# Side-chain changes in a minibinder against a Mycobacteriaceae lipocalin-like protein

The starting design is an 81-residue minibinder that lays its first and third helices against a lipocalin-like domain-containing protein from Mycobacteriaceae. All structures and binding outcomes here are computer predictions, not measurements.

Target: MPEAYALVMIHTAVIGVCEYRISTEEDVIEARWITADQVEEGCKICRGRATGDTSNGFPGDYHVKYFGAEDELVGDLDLHIEQLGDACRLTWRNRPDADSAPGEIAFEGIGFQTDGQSMVLTYWMTE

Starting design: MEGLSPEEIRYYIKRARREIREALADERIAESFSEEDLEFIADFLRDAPYYVAGADIDPEEASRKIEEVFELLERVKRRLQ

The two are predicted to dock like this:
Amino acid sequence: MPEAYALVMIHTAVIGVCEYRISTEEDVIEARWITADQVEEGCKICRGRATGDTSNGFPGDYHVKYFGAEDELVGDLDLHIEQLGDACRLTWRNRPDADSAPGEIAFEGIGFQTDGQSMVLTYWMTE
Amino acid sequence: MEGLSPEEIRYYIKRARREIREALADERIAESFSEEDLEFIADFLRDAPYYVAGADIDPEEASRKIEEVFELLERVKRRLQ
Repeated sequence: MPEAYALVMIHTAVIGVCEYRISTEEDVIEARWITADQVEEGCKICRGRATGDTSNGFPGDYHVKYFGAEDELVGDLDLHIEQLGDACRLTWRNRPDADSAPGEIAFEGIGFQTDGQSMVLTYWMTE
Repeated sequence: MEGLSPEEIRYYIKRARREIREALADERIAESFSEEDLEFIADFLRDAPYYVAGADIDPEEASRKIEEVFELLERVKRRLQ
């Protein structure tokens, strides 16, 4: 099996990890994330920022922006977080035009809170 | 493919991923990919989440990559005819 074929098989599923932390800034969640393909010697954790009502913790709806390793904007999505017992379910959608219905789900994820202000989660691109 | 909408980008990225998986699951088709083809596919799959997440930021890049991957898949299918 050629090395390129092995790389294709590794990349057939999107696997990433992310930490969310409720910011000291009102109504902000700060994100740190990396995907499996970015993990190598000297790699850098990427960041993101979600805005929405955090007065009741993580559950809710947010506008989230993600930045790549050089702080370039790489994602701009609508995020929904729901608490399901001890775990959270996360869904990301592309942002609709002003008069459009919500977009289809682009990514899904699951996570759990590590303390009252932080959550660890993983995510994947939907089928 | 000029000016695909974010919805179209998401649709075609997901369709391309499905067609790649199906092609690689078929041993005869999988053997038809050159090393260069597989390197392009690996890069495409690595970058697909960024094309989807950034569809309204840089749709032209995503559209160009979508076109390239489907042209590649078409070439592979022709090799079997």

Binder helix 1 supplies mostly polar contacts, with Arg10, Lys14 and Arg21 reaching target Asn94, Thr126 and Glu127, respectively. Helix 3 runs along the target's N-terminal helix, past Val8 and His11, and brings binder Pro49, Val52 and Ala53 against target Phe107.

1. R10G+K14R leaves predicted affinity about the same. In binder helix 1, Gly10 gives up the hydrogen bond to target Asn94 and the packing on Glu104 and Ala106. Binder Arg14 trades hydrogen bonds to target Ile105 and Thr126 for a salt bridge with Glu104. The new charge pair may offset the losses, but neither change is tested alone, and the starting design remains the current lead.

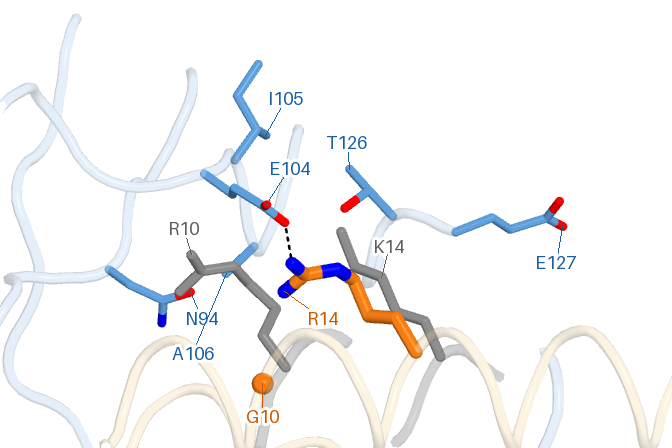
R10G+K14R, with old side chains gray, new ones orange and target residues, including Asn94, Glu104 and Thr126, blue. Only one of the repeated predictions is pictured each time, with dashes for its possible hydrogen bonds; the text goes by what most predictions agree on, which may be fewer bonds.

2. A53I makes no appreciable difference to predicted binding. The larger helix 3 side chain keeps target Phe107 and reaches Val74, Gly75 and Leu77, but the backbone hydrogen bond to target Asp76 disappears. Added nonpolar contact may simply balance the lost bond, and the change is not kept.

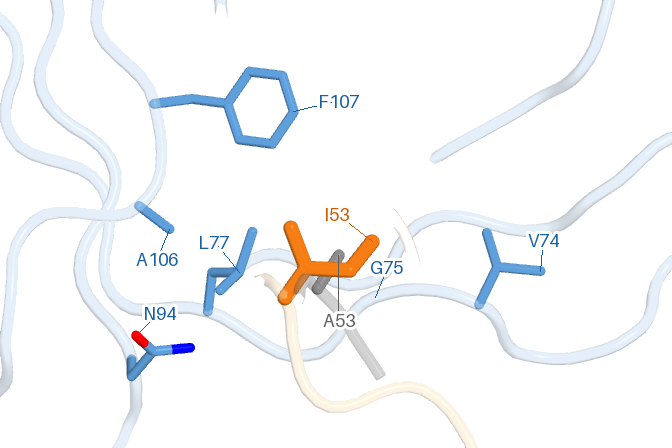
A53I beside target Val74, Gly75, Leu77 and Phe107.

3. With I41M, predicted affinity holds steady. Binder Ile41 in helix 3 rests on target Val8, whereas the more flexible methionine finds no lasting partner. A new salt bridge from binder Arg17 to target Glu127 may compensate. Isoleucine stays.

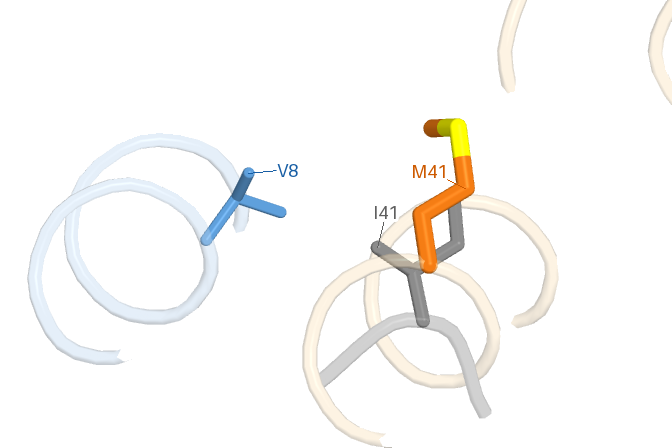
I41M near target Val8.

4. K14P+L24F brings a large predicted loss. The original helix 1 residues hydrogen-bond to target Ile105 and Thr126 (lysine) and lie against target Tyr5 and Val8 (leucine), but the variant cannot be placed reliably. Proline may disrupt the helix and phenylalanine may crowd its site, though their effects cannot be separated.

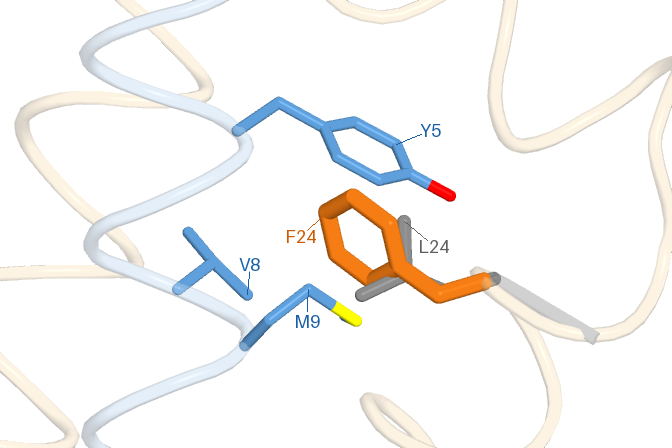
L24F with target Tyr5, Val8 and Met9.

5. L38Y is predicted to be neutral and is set aside. Tyrosine covers target Ala4 and Tyr5 as leucine does, suggesting that this helix 3 position has room for a ring but draws no benefit from it.

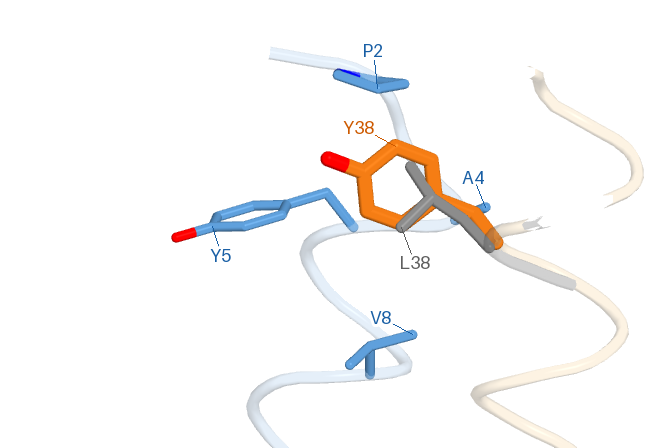
L38Y next to target Ala4, Tyr5 and Val8.

6. R46Y is predicted to destabilize the complex. Binder Arg46 in helix 3 lies against target His11 and Asp37, and a flexible, positive side chain plausibly suits that acidic neighbor better than a rigid ring. The variant's placement is too uncertain to confirm this.

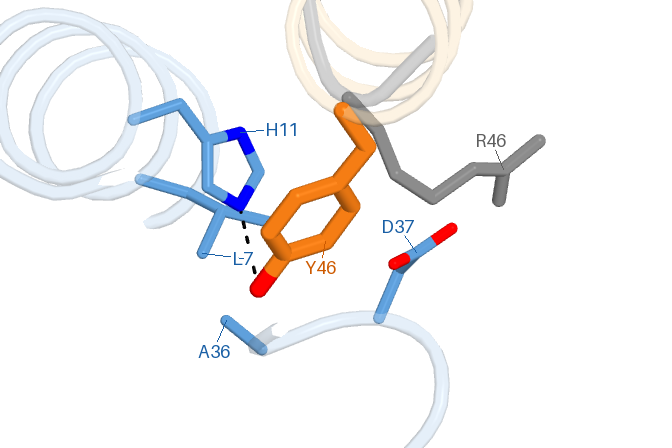
R46Y with target His11 and Asp37.

7. K14M produces a predicted gain and becomes the current lead. In helix 1, lysine's hydrogen bonds to target Ile105 and Thr126 give way to nonpolar contact with target Met125. Binder Arg17 and Arg21 also acquire hydrogen bonds to the target backbone at Thr126 and Thr12, respectively. The benefit may come from the two methionines meeting, from the repositioned arginines, or from both.

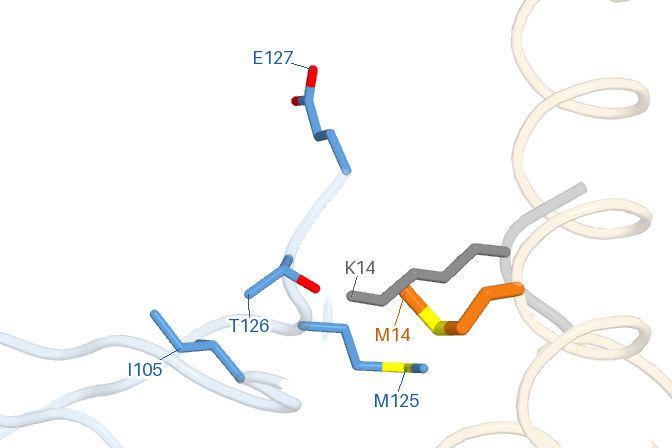
K14M among target Ile105, Met125, Thr126 and Glu127.

8. With R17Q+Y50M, predicted affinity falls sharply. In the current lead, Arg17 of helix 1 bridges the target backbone at Thr12 and Thr126, while Tyr50 of helix 3 touches target Val74. Glutamine may be too short to span that gap, but with two changes and no dependable structure, the cause stays open.

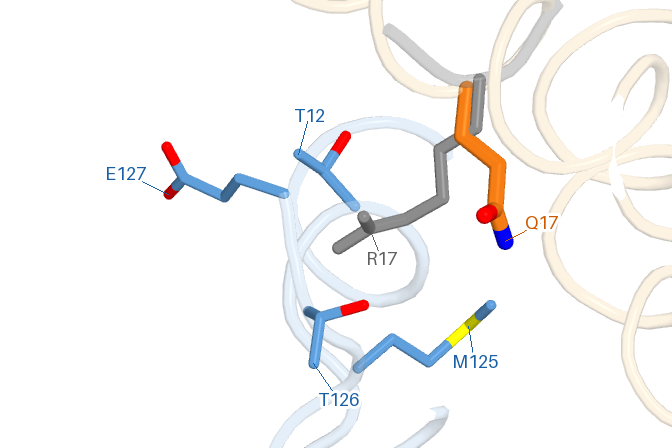
R17Q, overlaid on the earlier design's pose, with target Thr12, Met125, Thr126 and Glu127.

9. D56F gives a predicted loss. Binder Asp56, in the loop after helix 3, only grazes target Leu73, and phenylalanine makes no stable contact in its place. Binder Ala53 also parts from target Phe107, so the ring may unsettle the neighboring helix end while offering nothing in return.

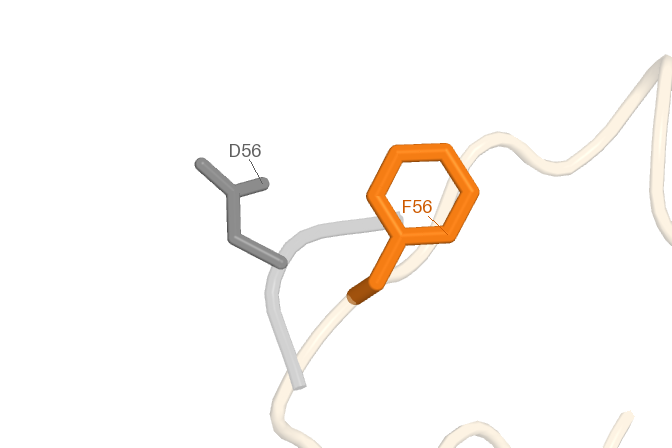
D56F, with no target residue close enough to be drawn.

10. A55G increases predicted affinity and is carried forward with Met14. Alanine in this binder loop sits on target Val74, whereas glycine only brushes the stretch from Leu73 to Asp76. Elsewhere, binder Arg46, Ala48 and Val52 gain contact with target Asp37, Met125 and Phe107, respectively. A more pliable loop may let helix 3 settle more closely.

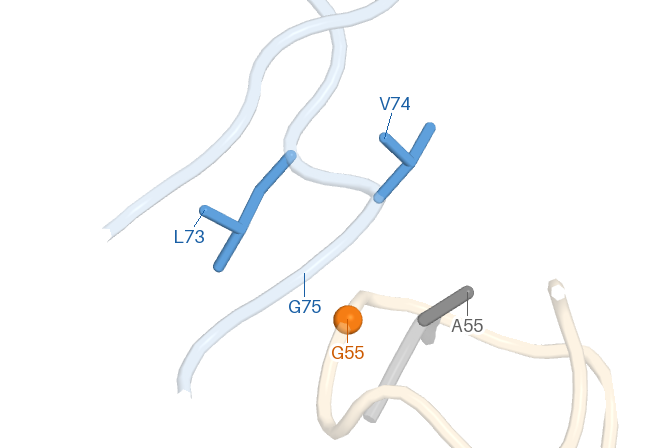
A55G alongside target Leu73, Val74 and Gly75.

11. L38F+G55A is predicted to destabilize the complex severely. Binder Phe38 keeps target Ala4 and Tyr5 but exchanges Val8 for Met1, and the restored loop alanine only skims target Asn94. Binder Leu45 and Ala48 lose target Thr12 and Met125, respectively, suggesting that helix 3 shifts. Undoing the glycine probably contributes, while the ring's share is unclear, since tyrosine is tolerated there in round 5.

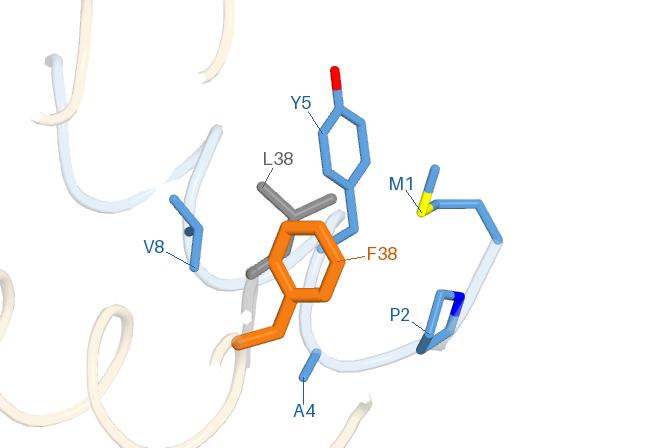
L38F with target Met1, Ala4, Tyr5 and Val8.

12. R10K+I41L causes a steep decrease in predicted affinity. Binder Lys10 still touches target Asn94 but lacks arginine's hydrogen bond, and binder Leu41 scarcely reaches target Val8. The links from binder Arg46 to target Asp37 and from binder Ala48 to target Met125 also go. Positions 10 and 41 both shed contacts harmlessly in earlier rounds, so the local differences do not explain a loss this large.

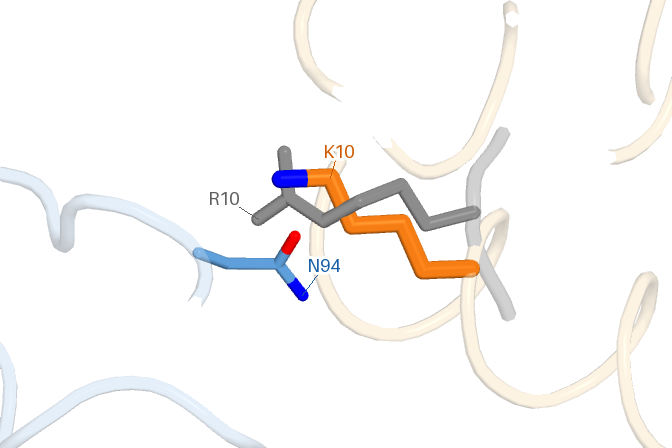
R10K beside target Asn94.

13. R10F+M14K is predicted to stabilize the complex, and this variant, still carrying Gly55, becomes the current lead. Binder Phe10 forgoes the hydrogen bond to target Asn94 and lies across Asn94, Glu104 and Ala106. Binder Lys14 leaves target Met125 and again hydrogen-bonds to Ile105 and Thr126. Since methionine outperforms lysine in round 7, the ring's broad contact is a plausible source of the gain, but no variant isolates it.

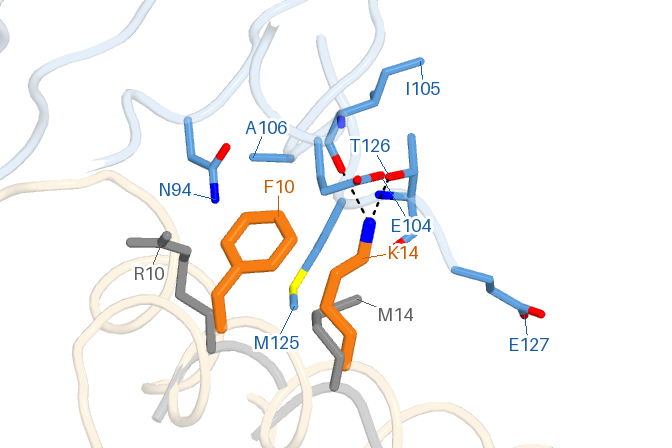
R10F+M14K with target Asn94, Glu104, Ile105, Ala106, Met125 and Thr126.

14. After L38I+P49K, predicted affinity decreases. Binder Ile38 loses leucine's hold on target Ala4, Tyr5 and Val8. Further along helix 3, Lys49 keeps target Phe107 and forms a salt bridge with Asp37 and a hydrogen bond to the Ala13 backbone, but abandons target Ile15 and Met125. The new polar contacts apparently fail to repay the nonpolar packing lost at the two sites.

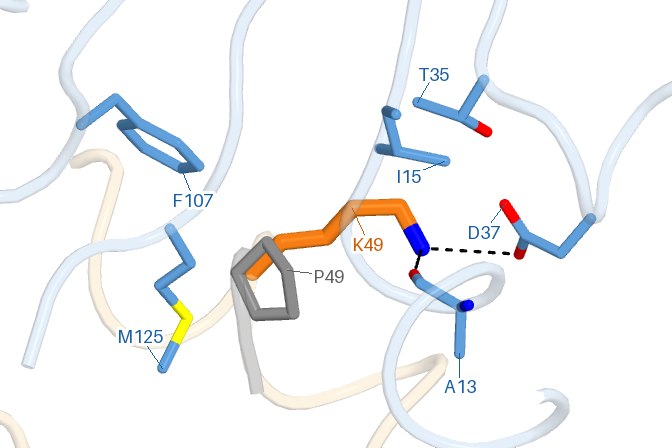
P49K among target Ala13, Ile15, Asp37, Phe107 and Met125.

15. F10Y+G54F results in a large predicted loss. Binder Tyr10 retains phenylalanine's contacts and adds a hydrogen bond to the backbone of target Ile105. In the binder loop, Gly54 lightly touches target Gly75 and Asp76, whereas Phe54 leans on Leu73, and the backbone bond between binder Asp56 and target Leu73 breaks. Loop distortion seems the likelier cause, although the tyrosine cannot be excluded.

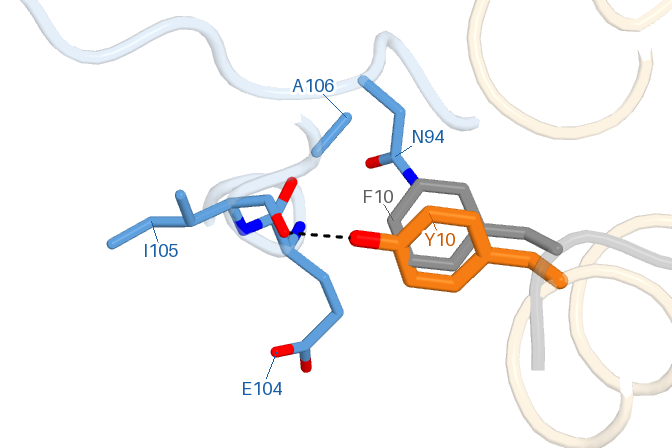
F10Y with target Asn94, Glu104, Ile105 and Ala106.

16. With I13R, predicted affinity falls heavily. Binder Ile13 in helix 1 makes only marginal contact with target Met125, and the variant yields no trustworthy binding mode. A long, charged side chain may fit poorly beside this nonpolar patch or disturb the binder's own helix packing.

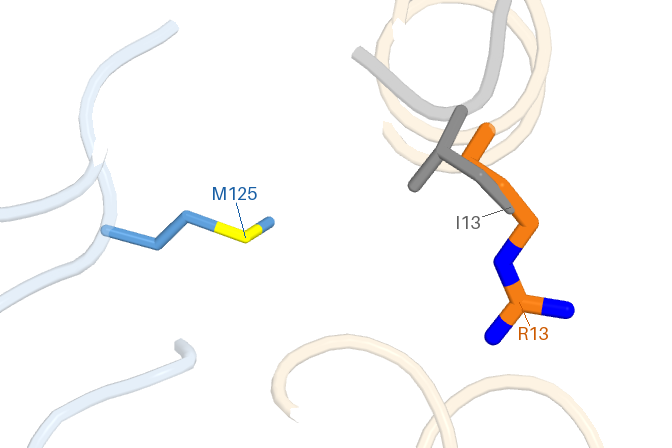
I13R near target Met125.

The best design is the one from round 13, which shows a large predicted gain over the start. Because position 14 returns to lysine, its net changes are R10F+A55G, and its interface is modelled with confidence.

Final design: MEGLSPEEIFYYIKRARREIREALADERIAESFSEEDLEFIADFLRDAPYYVAGGDIDPEEASRKIEEVFELLERVKRRLQ

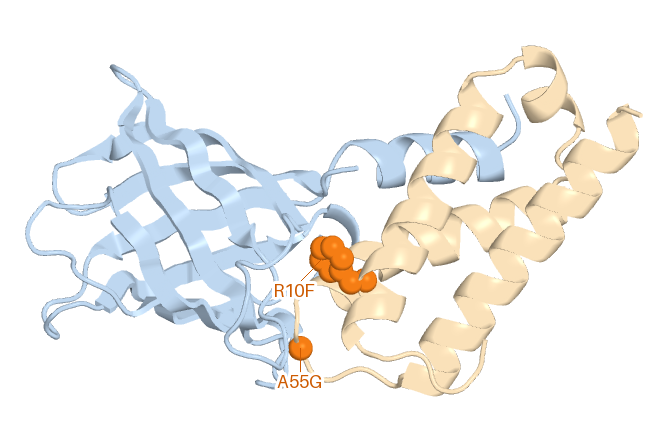
The final complex, with the target pale blue, the binder pale orange and the side chains that differ from the start as orange spheres.

The predictions favor a binder with a largely nonpolar helix 3 face. Binder Leu38, Ile41, Ala42 and Leu45 follow the target's N-terminal helix around Val8, while binder Ala48, Pro49, Val52 and Ala53 cover the patch formed by target Phe107 and Met125. Arginine is preferred to tyrosine at binder position 46, beside target Asp37. On helix 1, the favored combination places Phe10 across target Asn94, Glu104 and Ala106, with the long, basic Lys14, Arg17 and Arg21 reaching the target's backbone and acidic C-terminus. Methionine also serves at position 14 when position 10 is arginine.

In the loop after helix 3, the predictions favor glycine at position 55 and disfavor variants with phenylalanine at 54 or 56. They also argue against arginine at 13 and, on the evidence of paired changes only, against proline at 14, glutamine at 17 and lysine at 49. Even conservative swaps deserve caution when they loosen the modelled packing of helix 3 on target Val8 and Met125.